# Editing a minibinder against phosphoglycolate phosphatase

The target was phosphoglycolate phosphatase from Pirellulaceae.

Target sequence: MTALSHLKGIIFDMDGTLVDSGLDFAAMRVEMGLRPGIPILEQLGELSQADRTAKEEILHRHEFEGAKRASMIDGADRLLQALAKEGRPMAIVTRNSTVTTRHTLSFLNIGHYFDIVICREDGPHKPDPWAILEICRRWKFTVDEVVMVGDYELDIQSAQNAGCPSVLFTEGKAPSSVEGNELATHVATHFDELYYLLAPREDSI

Starting binder sequence: FNARDYPSEQLKWRVENLSRSILELILYIEEYAEGDPEEAAELEEVLEELIEDYNAAKEELEYRKETGEEDDDDFAKYQ

Predicted starting complex, target first:
Amino acid sequence: MTALSHLKGIIFDMDGTLVDSGLDFAAMRVEMGLRPGIPILEQLGELSQADRTAKEEILHRHEFEGAKRASMIDGADRLLQALAKEGRPMAIVTRNSTVTTRHTLSFLNIGHYFDIVICREDGPHKPDPWAILEICRRWKFTVDEVVMVGDYELDIQSAQNAGCPSVLFTEGKAPSSVEGNELATHVATHFDELYYLLAPREDSI
Amino acid sequence: FNARDYPSEQLKWRVENLSRSILELILYIEEYAEGDPEEAAELEEVLEELIEDYNAAKEELEYRKETGEEDDDDFAKYQ
Repeated sequence: MTALSHLKGIIFDMDGTLVDSGLDFAAMRVEMGLRPGIPILEQLGELSQADRTAKEEILHRHEFEGAKRASMIDGADRLLQALAKEGRPMAIVTRNSTVTTRHTLSFLNIGHYFDIVICREDGPHKPDPWAILEICRRWKFTVDEVVMVGDYELDIQSAQNAGCPSVLFTEGKAPSSVEGNELATHVATHFDELYYLLAPREDSI
Repeated sequence: FNARDYPSEQLKWRVENLSRSILELILYIEEYAEGDPEEAAELEEVLEELIEDYNAAKEELEYRKETGEEDDDDFAKYQ
């Protein structure tokens, strides 16, 4: 048994974990006139409605364009197939919009893997634990029966705030170079490690 | 989406966020999706779903206001 193979449900972030949309958040912040290094949604929440609307138009354009060029991160489709064959429910929690998320999942033909998809419009955003707690409520699982898998500090903070285990997926980067590495329950640098942590395997071949 | 399942504070948050997303989607369809009927149809379908969710949340908030039903504290189900 792997370290997390006993858990009942798996919650994924979409962008940067399962999907690469080619979004350049630093360039987007510059185009939007936002401060570097600060999450976009948090900065938008501080603005007047008029200023926010203008910047949201830029954000939505990039997200829509990203969905049209989206690709699976290498190994993600194989992981989803393996987990689906085991009958373990899967969900998505994303800070991306409903329309963009649906387009991305449809374009890549992976929407059928997920029982629950929580998007920007559905409730409070990561690092708020709401989405994880809501998924647990719908699945009728406790927080210690699910795991949050993400590539960004907000994903790990959301799991910590919910009280559930987490995996930081660094996509080949050294763990020390990725925010959230010290908070995460586990760190996986490649999809082989992530698969090992999440999916049951038999020892013998 | 079942609006009865959520406290009024979350429904208000949802109404506010859905109204912004609906506006942005309408603007996107008008400016960028014209000339591609398959894409326009897909986006209109999502728009209709967002509007349905928005209306459901608003109607539930109106019902609670008319009946004097206070928010229950659903916070306890996450503790």

All structures were computed, and each change in binding reflected a prediction model's assessment of the variant's interface, not a measurement.

## Round 1

With histidine in place of Arg20 on its first helix and aspartate in place of Glu42 on its second, the design was expected to be a weaker binder. The starting design therefore remained the parent, the best design so far.

Arg20 had rested against the target's Arg52 despite their shared positive charge, and Glu42 had grazed the target's His103. The variant could not be placed reliably on the target, so neither edit could be singled out.

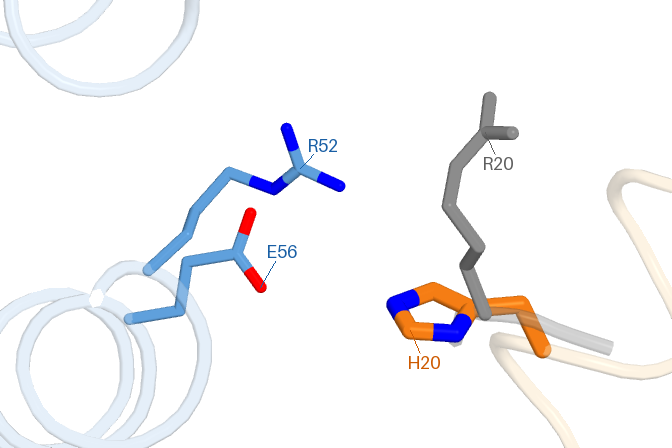
Histidine in place of Arg20 near target Arg52 and Glu56, with the old side chain gray, the new one orange and target residues blue. Here and below, any dashes link polar atoms that lie close in one sampled model; the text follows the consensus of the predictions, so the two can differ.

## Round 2

Tyrosine in place of Glu70, in a binder loop, left the expected binding about the same and was not kept. Neither side chain made a lasting contact with the target, so the new ring probably had nothing to bury itself against.

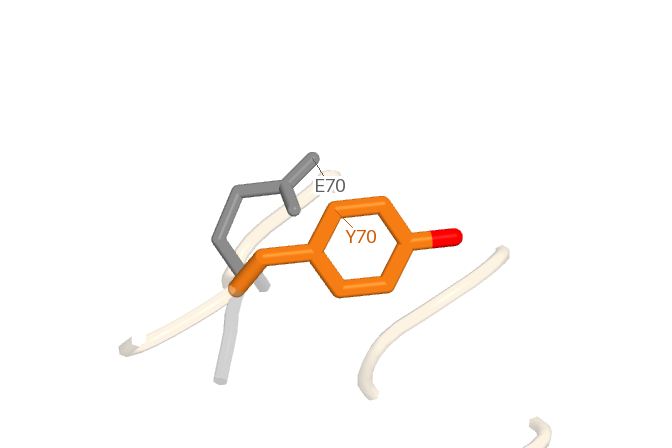
Tyrosine in place of Glu70, with no target residue close enough to draw.

## Round 3

Histidine in place of Leu18, on the first helix, gave what was expected to be a weaker binder, and the parent stood. The leucine had lain against the target's Glu121, whereas the variant had no dependable bound arrangement. A glutamate has a short hydrocarbon stem beneath its charge, and a flexible nonpolar side chain may have fitted there better than a rigid polar ring.

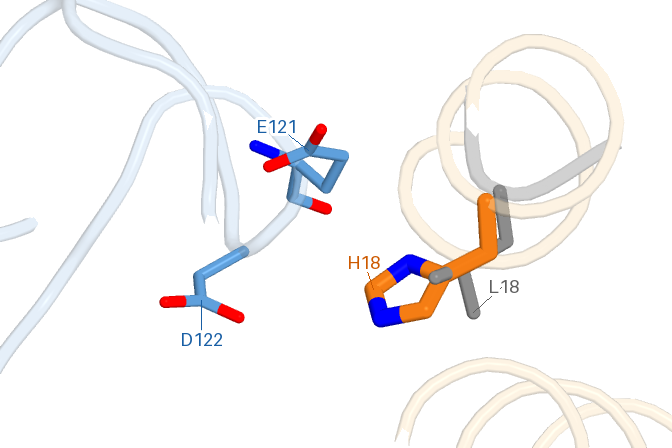
Histidine in place of Leu18, beside target Glu121 and Asp122.

## Round 4

Near the binder's C-terminus, asparagine went in place of Tyr78. The variant was expected to be neither a stronger nor a weaker binder and was set aside. This loop position had no consistent target partner with either residue, which probably explained why losing a large ring mattered so little.

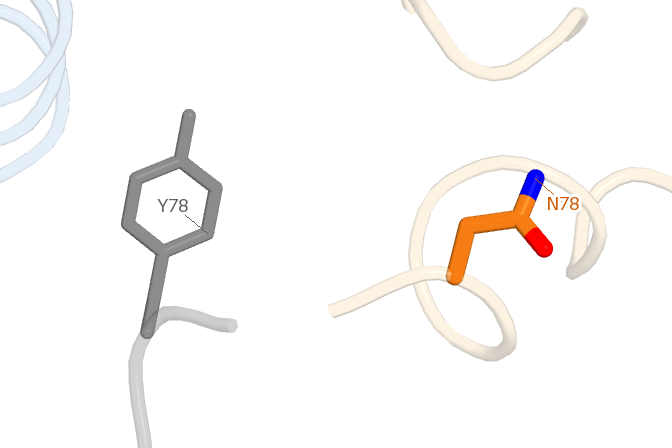
Asparagine in place of Tyr78, with no target residue within drawing range.

## Round 5

A design with valine in place of Tyr32, on the first helix, was expected to bind about as well as the parent, which was retained. Neither residue engaged the target steadily. Elsewhere, the binder's Glu24 came near the like charge of the target's Glu57, at no evident net cost.

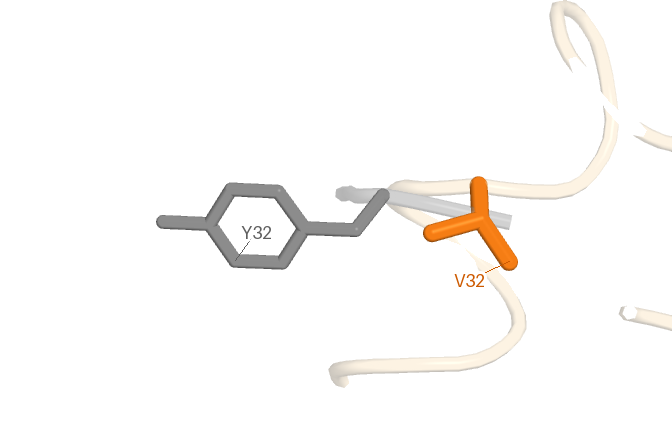
Valine in place of Tyr32, with no target residue near enough to show.

## Round 6

This round put histidine in place of Arg14 on the first helix and leucine in place of Glu42 on the second. A weaker binder was expected, and both edits were dropped.

Arg14 had lain against the target's Asp122, forming a salt bridge with its side chain and a hydrogen bond with its backbone. Histidine, shorter and mostly neutral, would struggle to do both. However, no reliable complex emerged, and replacing Glu42 beside the target's His103 could also have contributed.

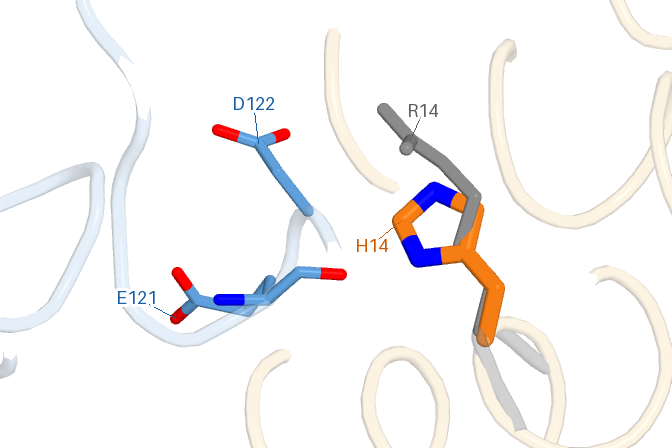
Histidine in place of Arg14, overlaid on the parent's pose beside target Glu121 and Asp122.

## Round 7

Tyrosine in place of Glu24, on the first helix, was expected to make a stronger binder, and this variant became the parent.

The glutamate had pressed against the target's Glu56 and His60, bringing two negative charges together. Tyrosine lay against the target's Glu57 and His60 instead. Removing a charge from this acidic stretch of target helix probably relieved repulsion, although the ring's packing may also have helped.

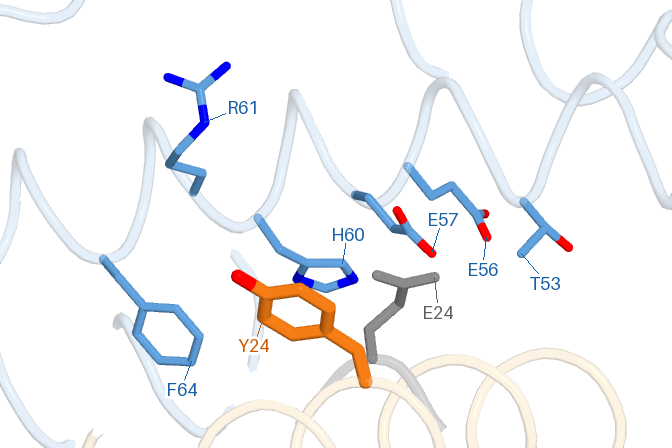
Tyrosine in place of Glu24, facing target Glu56, Glu57 and His60.

## Round 8

The first helix received glycine in place of Arg14, phenylalanine in place of Leu25 and glutamine in place of Tyr28. The result was expected to be a far weaker binder and was discarded.

All three original residues had target partners: Arg14 paired with Asp122, Leu25 covered Val99, and Tyr28 met Phe64 while hydrogen-bonding to Lys68. Glycine also tends to destabilize helices. The variant had no trustworthy placement, and the loss could not be divided among the edits.

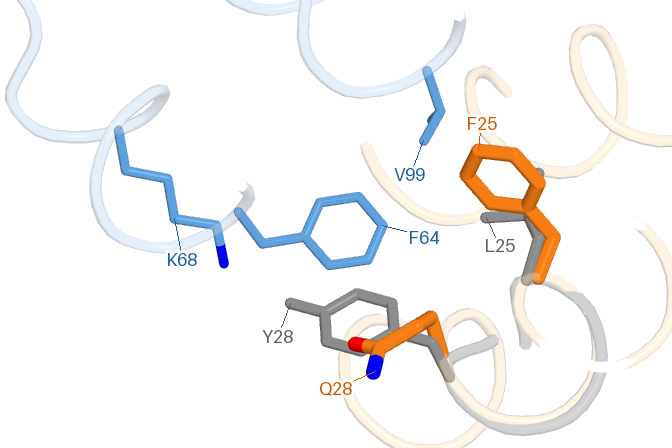
Phenylalanine in place of Leu25 and glutamine in place of Tyr28, overlaid on the parent's pose near target Phe64, Lys68 and Val99.

## Round 9

Aspartate in place of Glu16 and serine in place of Tyr24, both on the first helix, came with proline in place of Lys77 in the binder's tail. Together they were expected to give a stronger binder, and all were carried forward.

Positions 16 and 77 had no regular target contact before or after. Where tyrosine had packed, Ser24 only brushed the target's Glu56, Glu57 and His60. The binder's Tyr28 gained contact with the target's His60 and lost its hydrogen bond to Lys68. These shifts did not clearly explain the gain, but a ring at position 24 was evidently dispensable.

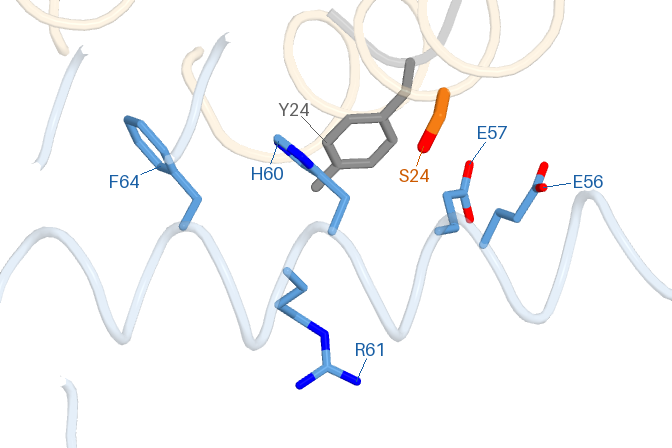
Serine in place of Tyr24, near target Glu56, Glu57 and His60.

## Round 10

On the second helix, glutamine went in place of Glu39 and histidine in place of Val46. This design was expected to be a much weaker binder, so the parent was unchanged.

Glu39 had touched the target's Phe64 and formed a salt bridge with its Lys68, while Val46 had sat against its Val99. Glutamine removed the charge, and histidine brought polar bulk to a hydrophobic contact. Either might explain why no convincing complex was predicted.

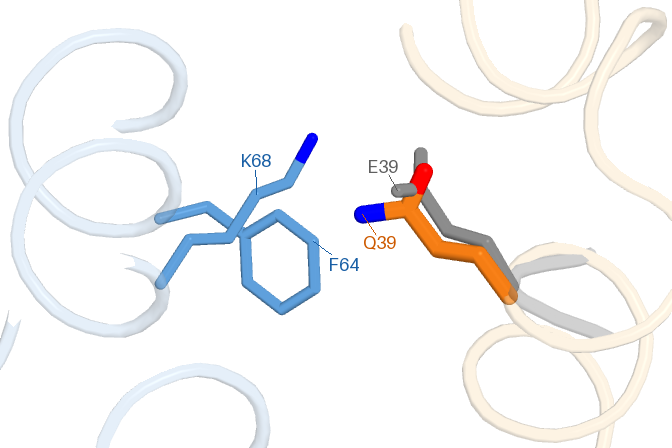
Glutamine in place of Glu39, overlaid on the parent's pose beside target Phe64 and Lys68.

## Round 11

Glutamate in place of Ser24 restored the starting residue at that position. A far weaker binder was expected, and serine stayed.

Unlike the lightly touching serine, glutamate leaned on the target's His60 and carried its charge close to the target's Glu57. The binder's Tyr28 regained its hydrogen bond to Lys68, but its Glu39 lost contact with Phe64 and its Glu42 lost a hydrogen bond to His103. Together with round 7, this single edit suggested that the acidic patch disfavored a negative charge at position 24.

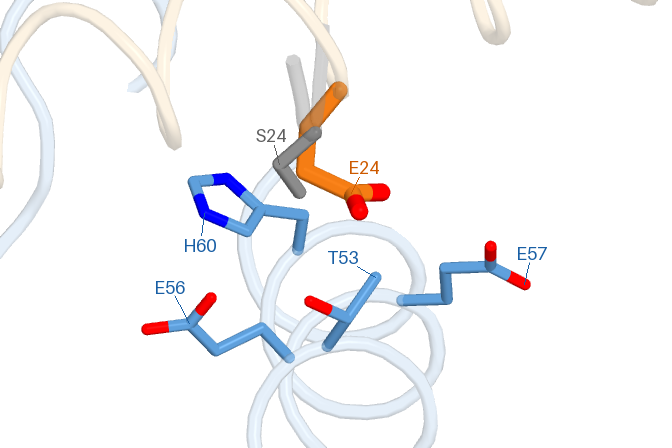
Glutamate in place of Ser24, among target Thr53, Glu56, Glu57 and His60.

## Round 12

With proline in place of Arg14, proline in place of Leu27 and glutamine in place of Tyr32, all on the first helix, the variant was expected to be a weaker binder. It was not adopted.

Pro14 lost arginine's bonds to the target's Asp122, and Pro27 only skimmed the target's Glu57, where leucine had packed. Proline also lacks the amide hydrogen that helical bonding requires. New hydrogen bonds, from binder Gln32 to target Lys68 and from binder Trp13 to the target backbone at Arg120 and Gly123, apparently did not compensate.

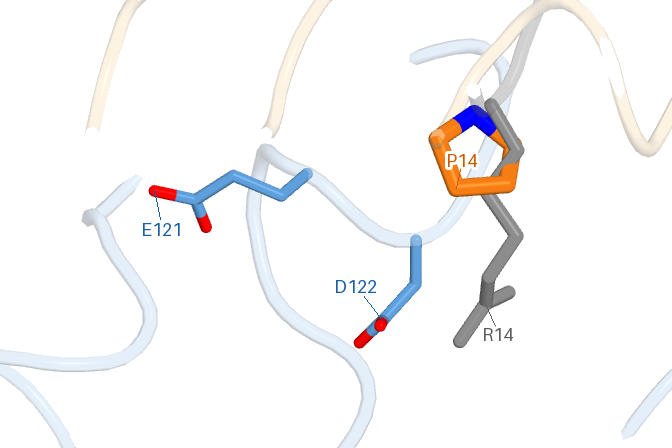
Proline in place of Arg14, next to target Glu121 and Asp122.

## Round 13

Glutamate in place of Asn17, on the first helix, yielded a design expected to be a stronger binder, and it took over as parent.

Asparagine had only just reached the target loop at Arg120, Glu121 and His125. The longer glutamate settled against Arg120 and Glu121. Extra reach may have helped, as may a negative charge near the target's Arg120 and Arg52.

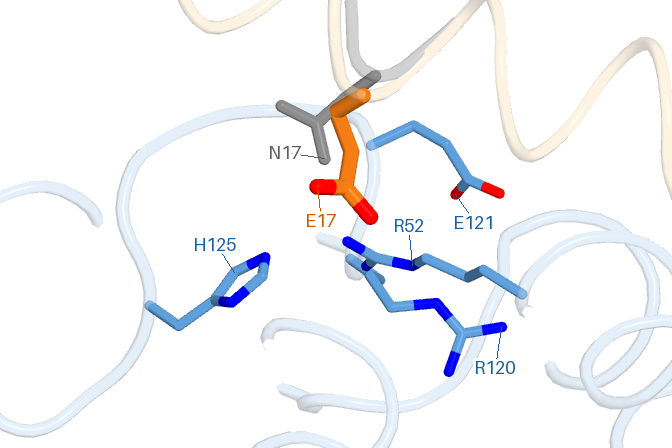
Glutamate in place of Asn17, with target Arg52, Arg120, Glu121 and His125.

## Round 14

Methionine in place of Leu18 was paired with phenylalanine in place of Leu25 on the first helix. The expectation was a weaker binder, and both leucines were retained.

Met18 kept the contact with the target's Glu121. Phe25 reached beyond the target's Val99 to its His60, Phe64 and Ser97, while the binder's Glu17 lost contact with Arg120. The larger ring may have nudged the helix out of position, though methionine could also have been responsible. Wider contact did not guarantee better predicted binding.

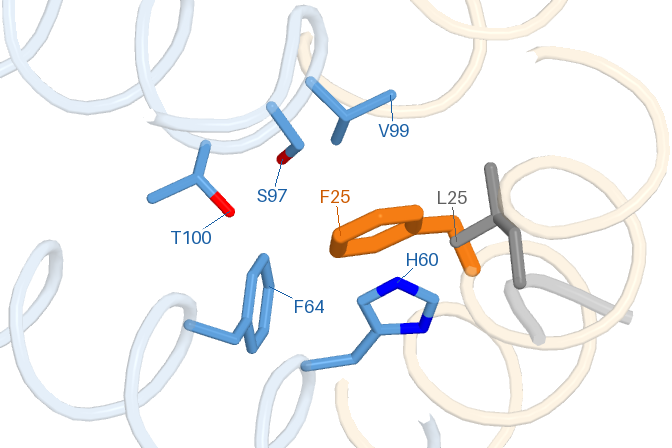
Phenylalanine in place of Leu25, among target His60, Phe64, Ser97 and Val99.

## Round 15

The first helix took valine in place of Arg20 and phenylalanine in place of Tyr28. This variant was expected to be a stronger binder, and both edits were kept.

Val20 nestled against the target's Gln49, Arg52 and Thr53, without arginine's like charge beside Arg52. Phe28 kept tyrosine's contacts with the target's Arg61 and Phe64 and added His60. Meanwhile, the binder's Glu17 left Arg120 and Glu121, and its Ser21 lost a hydrogen bond to Glu121. Charge relief and better packing were both plausible causes, but neither edit was tested alone, and removing Arg20 had not sufficed in round 1.

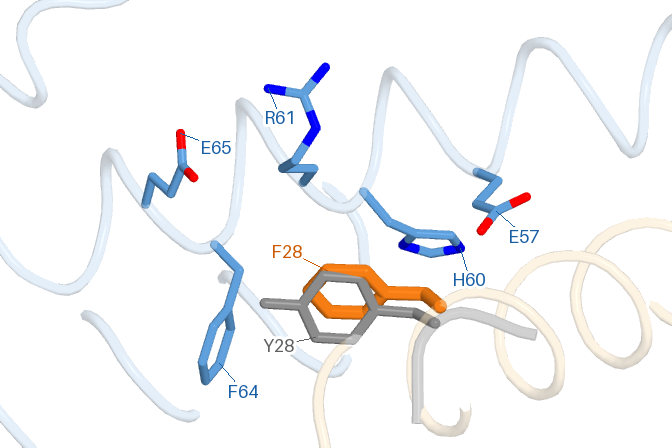
Phenylalanine in place of Tyr28, facing target His60, Arg61 and Phe64.

## Round 16

Alanine in place of Leu25, on the first helix, was expected to produce a far weaker binder and was rejected.

Leucine had covered the target's Val99, which alanine's methyl group scarcely reached. Farther away, the binder's Tyr6 lost packing with Glu134 and a hydrogen bond to Arg137, and its Gln10 lost a hydrogen bond to Trp130. A gap at this hydrophobic contact seemingly altered how the whole binder sat.

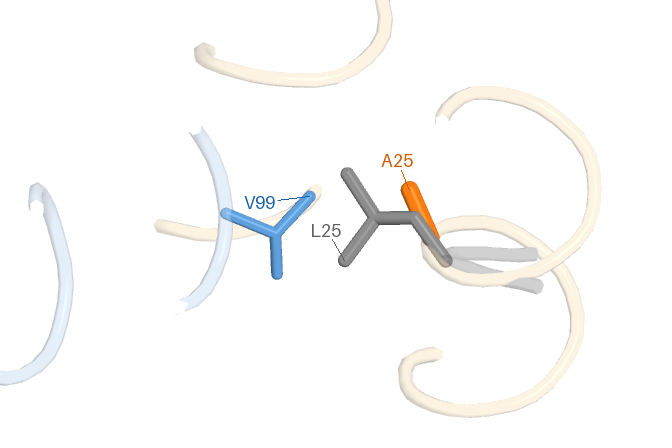
Alanine in place of Leu25, beside target Val99.

## What the target wanted

The best design came from round 15 and was expected to be a far stronger binder than the start. Its accumulated edits were Asp16, Glu17, Val20, Ser24, Phe28 and Pro77.

Final binder sequence: FNARDYPSEQLKWRVDELSVSILSLILFIEEYAEGDPEEAAELEEVLEELIEDYNAAKEELEYRKETGEEDDDDFAPYQ

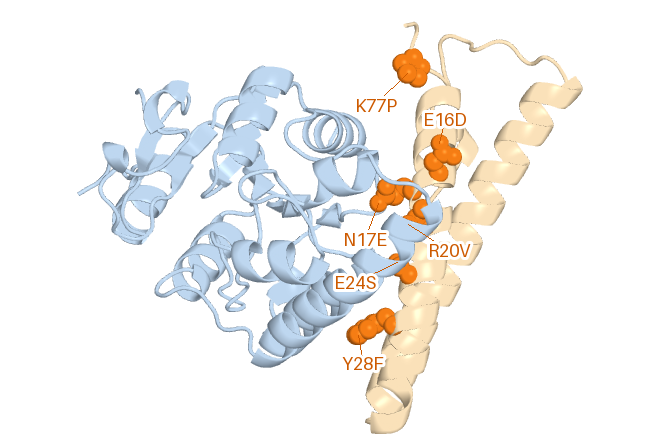
The final complex, with the target pale blue, the binder pale orange and side chains that differ from the start as orange spheres.

The predictions favored a hydrophobic center, with binder Leu25, Leu43 and Val46 around the target's Val99, and an aromatic residue at position 28 against the target's His60, Arg61 and Phe64. Leucine suited position 25: alanine appeared too small, and phenylalanine occurred only in combinations predicted to be weaker.

Along the target loop from Glu121 to His125, the favored designs kept Trp13 and Leu18 for packing and Arg14 for its bonds to Asp122. Polar pairs completed the modelled interface, with binder Glu17, Glu39 and Glu49 forming salt bridges to target Arg52, Lys68 and Arg102, respectively. Binder Tyr6, Gln10 and Glu42 supplied hydrogen bonds, although most of these residues were never tested individually.

Facing the target helix from Gln49 to His60, the predictions preferred neutral side chains: valine at position 20, and serine or tyrosine at 24. They argued most clearly against glutamate at 24, alanine at 25 and histidine at 18, and more tentatively against prolines in the first helix or replacing Arg14, Glu39 or Val46.